Engineer: The target is bacterial aspartate 1-decarboxylase: MLRQFLMAKIHGGTVTRCDLNYEGSCGLGEELLQASGIRPLEKVLVLNVSTGNRLETYAIRSATRGEIALNGAAARYASPGDKVIIIAFAILSDSEIATHRARILILNDRNQIKSAKLQRVSAR

The starting antibody Fv, numbered sequentially along each chain, is: VH: EVQLQESGPSLVKPSQTLSLTCSVTGVSVNQYLWNWIRKFPGNKFEYMGYILPKGKTDYNPSLKSRISFTRDTSKNQFYLKLNSVTTEDTATYYCAIHNGEIWGAGTTVTVSS VL: DVVMTQSPVSLPVSLGDQASISCRSSQSLKDPLGDYQLHWFLQKPGQSPKLLIYKLSDRLSGVPDRFSGSGSGTDFTFKISRVEAEDLGVYFCFQSFTDTYTFGGGTKLEIK

Backbone model:
């Protein structure tokens, strides 16, 4: 049996750029990709705290450190300065659940990581 | 190509307000986070604070009672005001994008009677 | 506030020498992920500051590989393996671990 669990949550991100005419969907700086474990082309859910909008898109690598960019069609769902939560999910078998650790990051206004933790799936 | 340039008076009298402009080209000031930093004589840098695209600001606590940042998206500029200056505010003032990837060349301000 | 202590104040070198600059913080700069929030930049006379090394050891795009950063605890080192004329100027460390960034006093790299 396969079940979806939180893999990574980037909380309190600030949208730095929106570009309707660029490729890709959610640009993340290298620090955020490495710390969250999200890989380029991986599916992400972007929750816009400022507007209440949400969308599913995919991550791309941004050359700008600390960037959270919404590009192409995703740019219609946010504006620079908006606060977002970026979520990725893992599909786990029953044997993988006990060792799974979700990465939960809390960012400041610069998208620097101010808090990070690994959270286990709770025993029943 | 992103470029930043500071401008303003080179001389300000004590107790007056220092007003500086950062002119931005190559990117909208309505994107990213924008910083002010100053360098005192003797190579001592001080971080002054930032402004976000929606106008939220955060200031160094040592300056919070005297400092304000604003922006003008139509001119693609952002601004520093520092009230009640003293000779200790004599410095070169810099603006910078986001995490300091690009800085202006700085503008030197002397506070003297 | 985090105090950043940088040494030496002046570092005379000949071209082709190795250069080493020390930076020490008054507290740990290690974030919750184990990364150090310690950075290095260069300012040449009359020019804008140029960020060189981000988070201890990561070179920015366009920064030559002769530049490196390392360290642990509260002690950090910036090195140039072979000094070139274009490397002359004042080098600074700074920390972004706290909300109020603080800076080292600078090290002037100059020709003997």
């Amino acid at each position: 049996m396969l079940r979806q669990f939180l893999m990574a949550k980037i909380h309190g991100g600030t949208v730095t750029r929106c570009d309707l005419n660029y490729e890709g969907s959610c640009g993340l700086g290298e620090e955020l990709l490495q710390a969250s474990g999200i890989r380029p082309l991986e599916k992400v859910l972007v929750l816009n705290v400022s507007t209440g909008n949400r969308l599913e898109t995919y991550a791309i690598r941004s050359a700008t450190r600390g960037e959270i960019a919404l590009n192409g069609a995703a740019a219609r769902y946010a504006s620079p300065g908006d606060k977002v939560i970026i979520i990725a999910f893992a599909i786990l078998s029953d044997s993988e659940i006990a060792t799974h650790r979700a990465r939960i990051l809390i960012l400041n206004d610069r998208n620097q990581i101010k808090s990070a933790k690994l959270q286990r799936v709770s025993a029943r | 190509e992103v470029q930043l340039q500071e401008s303003g008076p080179s001389l300000v009298k004590p107790s007056q307000t220092l007003s500086l402009t950062c002119s931005v080209t190559g990117v909208s000031v309505n994107q990213y986070l924008w910083n002010w930093i100053r360098k005192f004589p003797g190579n001592k840098f001080e971080y002054m604070g930032y402004i976000l695209p929606k106008g939220k600001t955060d200031y160094n606590p040592s300056l919070k009672s005297r400092i304000s940042f604003t922006r003008d998206t139509s001119k693609n500029q952002f601004y520093l005001k520092l009230n009640s200056v003293t000779t200790e505010d004599t410095a070169t003032y810099y603006c910078a994008i986001h995490n300091g990837e690009i800085w202006g060349a700085g503008t030197t301000v002397t506070v003297s009677s | 506030d985090v105090v950043m202590t940088q040494s030496p104040v002046s570092l005379p070198v000949s071209l082709g020498d190795q250069a080493s600059i020390s930076c020490r913080s008054s507290q740990s700069l290690k974030d919750p992920l184990g990364d150090y929030q310690l950075h290095w930049f260069l300012q040449k006379p009359g020019q804008s500051p140029k960020l060189l090394i981000y988070k201890l050891s990561d070179r920015l795009s366009g920064v030559p590989d002769r530049f490196s950063g390392s360290g642990s605890g509260t002690d950090f080192t910036f090195k140039i393996s072979r000094v070139e004329a274009e490397d002359l100027g004042v080098y600074f460390c700074f920390q972004s671990f706290t909300d109020t960034y603080t800076f080292g006093g600078g090290t002037k790299l100059e020709i003997k």

Analyst: All structures and binding changes here are computed predictions, not measurements.

Engineer: The first mutant combines VH Leu52Val and VL Lys55Glu. The leucine rests against target Asp109, and the lysine forms a salt bridge with target Glu31. Is it predicted to bind better or worse?

Analyst: Far worse than the starting reference, by prediction. No reliable bound arrangement emerges. Turning a salt bridge into two neighboring acids is a plausible cause, though the shorter valine may contribute.

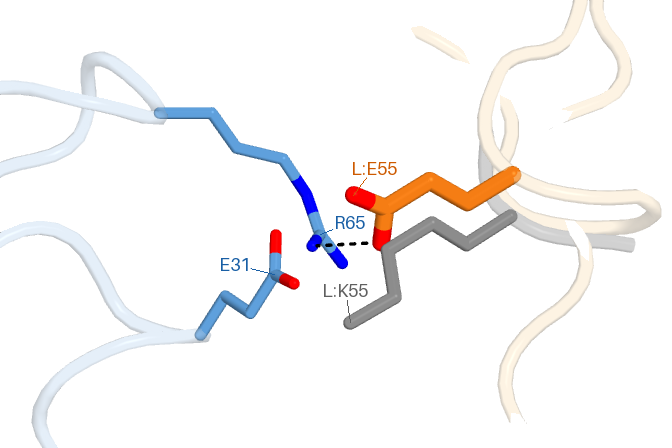
VL Lys55Glu near target Glu31 and Arg65, with the old side chain gray, the new one orange and target residues blue. Here and below, any dashes link polar atoms that lie close in one sampled model; the text follows the consensus of the predictions, so the two can differ.

Engineer: Do VH Leu33Phe and VL Asp35Trp enhance modelled binding? The leucine touches target Asp109 and Arg110, while the aspartate has no consistent contact.

Analyst: Yes, predicted binding improves greatly, and this becomes the reference. VL Trp35 lies against the target helix at Glu31, Gln34 and Ala35, and VH Phe33 against target Arg110. The tryptophan probably buries unused surface while removing an acid near that glutamate, and phenylalanine suits arginine's flat charged group. Their separate contributions are unclear.

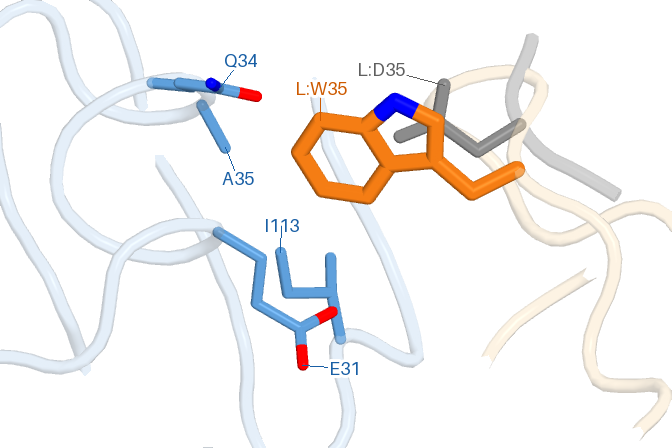
VL Asp35Trp with target Glu31, Gln34, Ala35 and Ile113.

Engineer: Are VH Phe33Trp and VH Pro53Asn a gain, a loss or neutral? The phenylalanine contacts target Arg110, and the proline target Pro80 and Gly81.

Analyst: A predicted loss. VH Trp33 adds target Thr16, but VH Asn53 keeps only target Pro80, and VH Lys54 loses its hydrogen bond to target Ser79. A bulkier ring or the loss of proline's rigidity may displace CDR-H2.

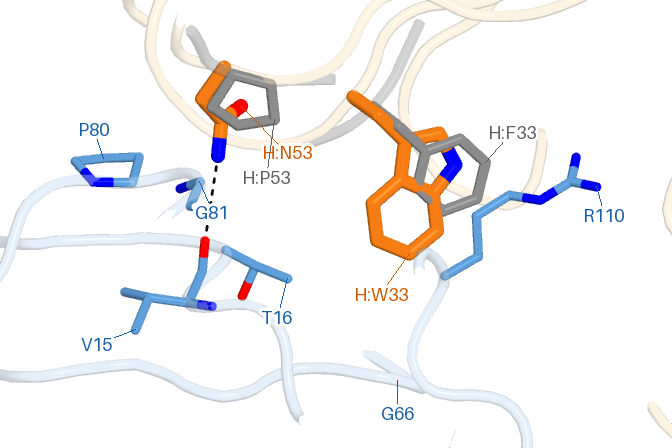
VH Pro53Asn and VH Phe33Trp with target Thr16, Pro80, Gly81 and Arg110.

Engineer: Do VH Tyr50Ser and VH Leu52Ile weaken the predicted hold? The old side chains meet target Arg110 and Asp109, respectively.

Analyst: Yes, the modelled hold is much weaker. VH Ile52 reaches both residues, but VH Ser50 only grazes the arginine. New salt bridges elsewhere do not compensate. Removing a ring beside that arginine probably hurts, although isoleucine's branching could too.

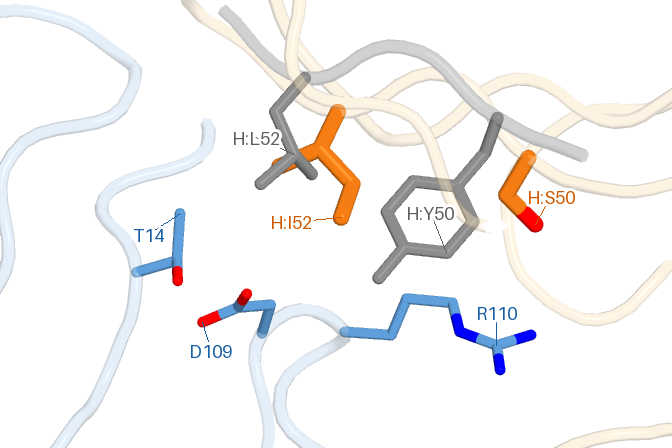
VH Leu52Ile and VH Tyr50Ser with target Asp109 and Arg110.

Engineer: Is VH Phe33Gln with VL Trp35Asn expected to bind better or worse? The phenylalanine covers target Arg110, and the tryptophan target Glu31, Gln34 and Ala35.

Analyst: Far worse than the reference in the prediction, with no dependable placement on the target. Two aromatic side chains become polar amides, which likely sacrifices buried surface at both sites.

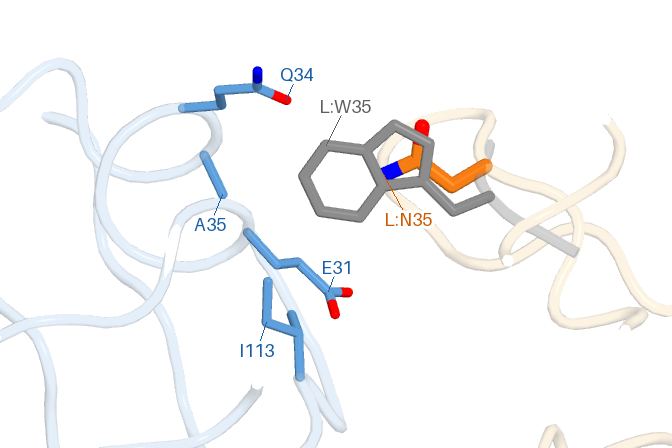
VL Trp35Asn with target Glu31, Gln34 and Ala35.

Engineer: Does pairing VL Trp35Asn with VH Phe33Leu enhance computed binding? These replace the same rings against the target helix and Arg110.

Analyst: No, it reduces predicted binding. VH Leu33 still contacts the arginine, while VL Asn35 hardly reaches target Glu31. This mutant differs from the previous one only at VH 33 and loses less, suggesting that a hydrophobic side chain serves better there than glutamine.

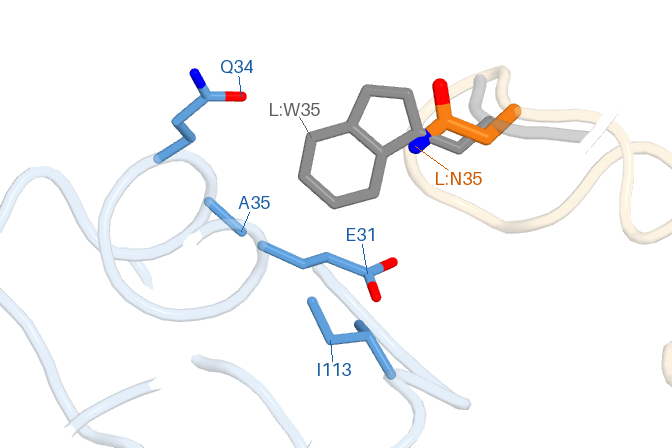
VL Trp35Asn beside target Glu31, Gln34, Ala35 and Ile113.

Engineer: How would you label VH Gln31Ser with VL Leu33Val? The glutamine touches target Arg17 and hydrogen-bonds to the target's Cys18 backbone. The leucine contacts target Ala35, Ile113 and Ala116.

Analyst: A predicted gain, making this the new reference. VH Ser31 keeps only target Arg17. VL Val33 keeps only target Ile113, which VL Pro32 now also touches. Smaller side chains may let the loops settle closer, but the contacts do not clearly explain the gain or assign it to either mutation.

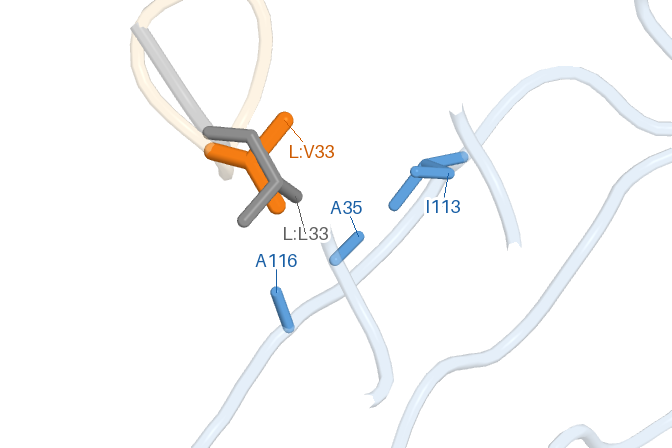
VL Leu33Val with target Ala35, Ile113 and Ala116.

Engineer: Is the modelled hold reduced by VH Leu52Gln and VL Val33Tyr? The leucine sits against target Asp109, and the valine against target Ile113.

Analyst: Yes, it is predicted to fall sharply. VH Gln52 hydrogen-bonds to the backbone of target Asp109. VL Tyr33 bonds to the backbone of target Gln34 and touches target Ala35, leaving the isoleucine. The new bonds apparently cannot replace the nonpolar packing, and tyrosine may be too large here.

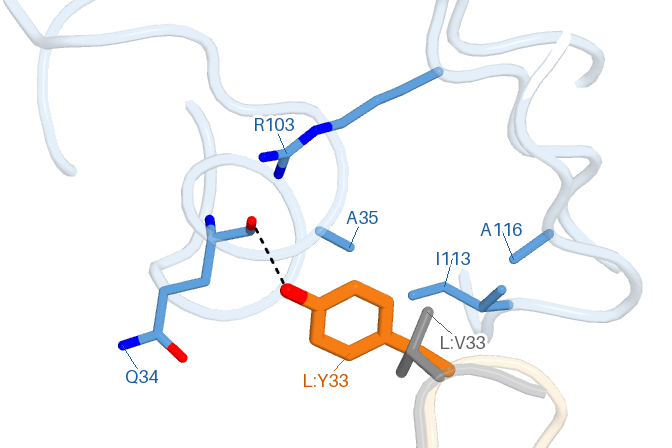
VL Val33Tyr with target Gln34, Ala35 and Ile113.

Engineer: Is VL Pro32Gln with VL Trp35His predicted to bind better or worse? The proline lies along target Ile113 through Ala116, and the tryptophan on target Glu31, Gln34 and Ala35.

Analyst: Worse than the reference, as modelled. VL Gln32 touches target Ser115 and hydrogen-bonds to the backbone of target Ala116, while VL His35 just brushes target Glu31. Both cover less of the target, which probably accounts for the drop.

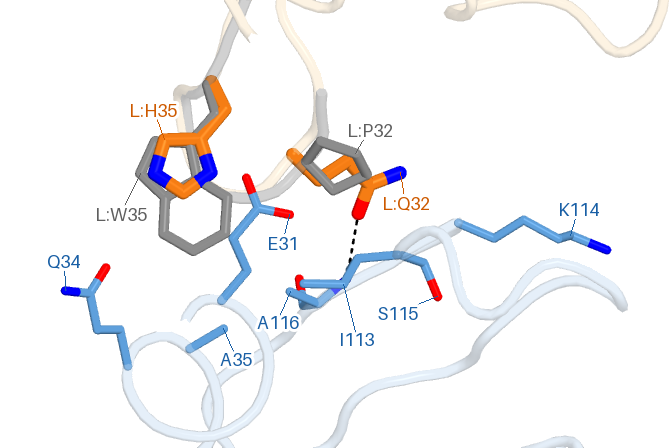
VL Pro32Gln and VL Trp35His with target Glu31, Gln34, Ala35 and Ile113 through Ala116.

Engineer: Are VL Tyr54Asp and VL Ser96Leu expected to enhance binding? The framework tyrosine leans on target Arg65, and the serine's backbone hydrogen-bonds to target Gln112.

Analyst: No, predicted binding is about the same, so the reference stays. VL Leu96 preserves the backbone bond. VL Asp54 forms a salt bridge with target Arg65, but VL Lys55 now sits near that arginine too. The attraction may be offset by this repulsion and the lost ring contact.

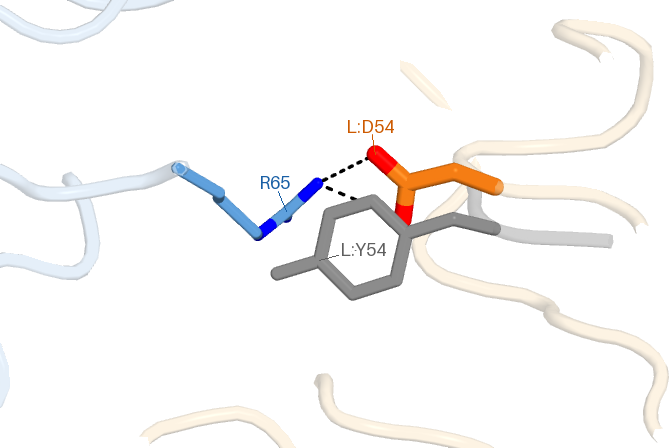
VL Tyr54Asp with target Arg65.

Engineer: Gain, loss or neutral for VH Tyr32Glu with VH Tyr50Trp? VH Tyr32 contacts target Thr16, Arg17, Thr64 and Glu67, hydrogen-bonding to all but Thr64. VH Tyr50 adjoins target Arg110.

Analyst: A computed loss. VH Trp50 stays against the arginine. VH Glu32 keeps the backbone bond to target Thr16 and gains a salt bridge with target Arg17, but covers less and approaches the like charge of target Glu67. Neutral tyrosine likely suits this mixed-charge patch better, though the tryptophan may share responsibility.

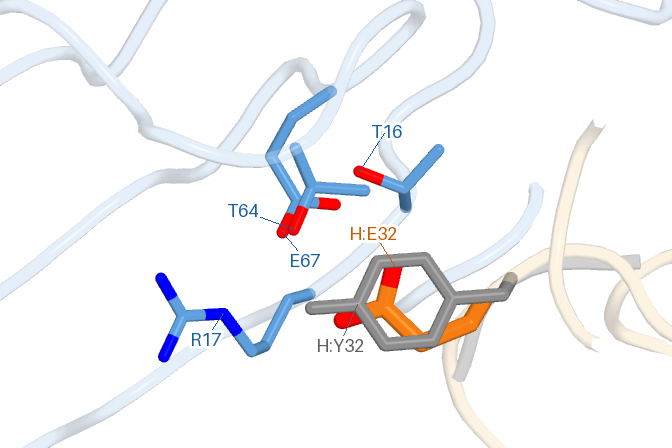
VH Tyr32Glu with target Thr16, Arg17, Thr64 and Glu67.

Engineer: Do VH Phe33Met and VH Tyr50His loosen the computed hold? Both original rings lie against target Arg110.

Analyst: Yes, the expected hold is far weaker. Both replacements still touch the arginine, so the contacts alone do not explain it. Flexible methionine and the smaller histidine ring may enclose it less well.

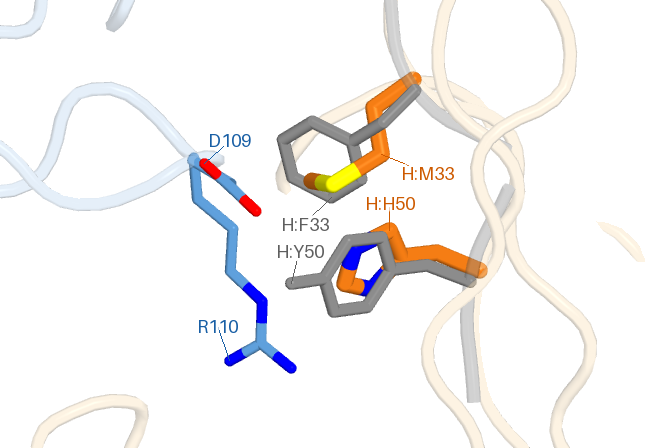
VH Tyr50His and VH Phe33Met with target Asp109 and Arg110.

Engineer: Is VL Pro32Ile with VL Ser96Thr expected to bind better or worse? The proline spans target Ile113 through Ala116, and the serine's backbone bonds to target Gln112.

Analyst: The prediction is worse than the reference. VL Thr96 keeps its bond, but VL Ile32 touches only target Ser115, and VL Tyr101 loses its hydrogen bond to target Gln112. As with glutamine at VL 32, coverage shrinks, suggesting that proline's shape matters, although neither replacement appears alone.

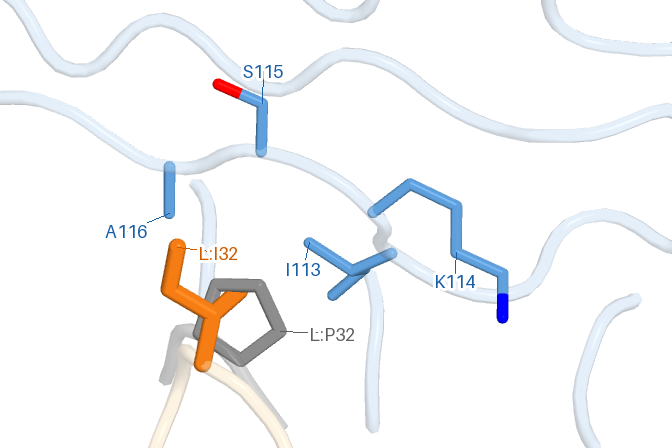
VL Pro32Ile with target Ile113, Lys114, Ser115 and Ala116.

Engineer: Does VH Phe33Trp with VH Pro53Gln enhance predicted binding? The phenylalanine meets target Arg110, and the proline target Pro80 and Gly81.

Analyst: No, it reduces modelled binding. The same target residues are touched, leaving no obvious explanation. Both mutants that enlarge VH Phe33 also remove VH Pro53, so crowding and added loop flexibility cannot be separated.

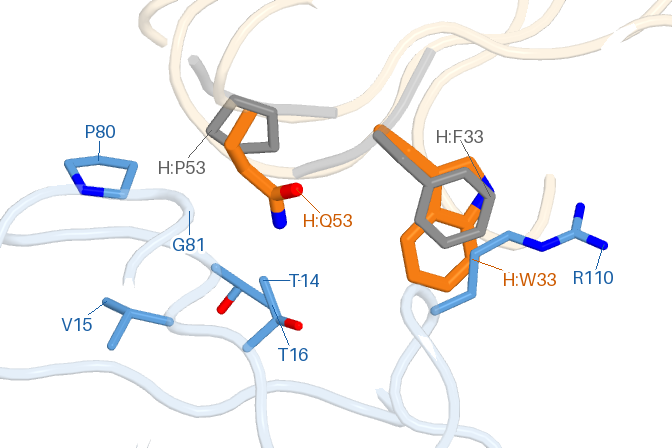
VH Pro53Gln and VH Phe33Trp with target Pro80, Gly81 and Arg110.

Engineer: Which design is best overall?

Analyst: The one carrying VH Gln31Ser, VH Leu33Phe, VL Leu33Val and VL Asp35Trp. It has a confidently modelled interface and is predicted to bind far better than the start. Its sequence is: VH: EVQLQESGPSLVKPSQTLSLTCSVTGVSVNSYFWNWIRKFPGNKFEYMGYILPKGKTDYNPSLKSRISFTRDTSKNQFYLKLNSVTTEDTATYYCAIHNGEIWGAGTTVTVSS VL: DVVMTQSPVSLPVSLGDQASISCRSSQSLKDPVGWYQLHWFLQKPGQSPKLLIYKLSDRLSGVPDRFSGSGSGTDFTFKISRVEAEDLGVYFCFQSFTDTYTFGGGTKLEIK

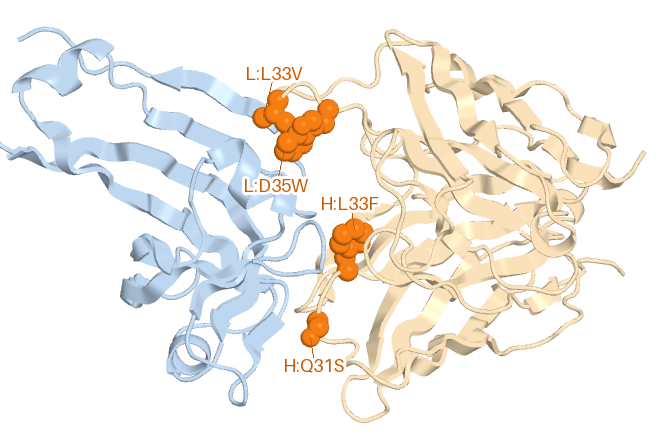
The final complex, with the target pale blue, the binder pale orange and side chains that differ from the start as orange spheres.

Engineer: What does this target want from a binder?

Analyst: The predictions favor aromatic rings around target Arg110, with VH Phe33 and VH Tyr50 packing against it and VH Tyr47 and VL Tyr101 supplying hydrogen bonds. They favor a large ring at VL 35 for the target helix, and tyrosine at VH 32 between target Arg17 and Glu67.

Compact residues suit the edges: serine at VH 31, valine at VL 33, and prolines at VL 32 and VH 53. The best design also retains VH Leu52 beside target Asp109, and salt bridges from VH Lys54 and VH Lys56 to target Asp82 and Asp109.

The predictions argue against acids near target Glu31 or Glu67, shrinking the key rings, and trading snug packing for an extra hydrogen bond. Since the mutations come in pairs, most preferences at individual positions remain inferences.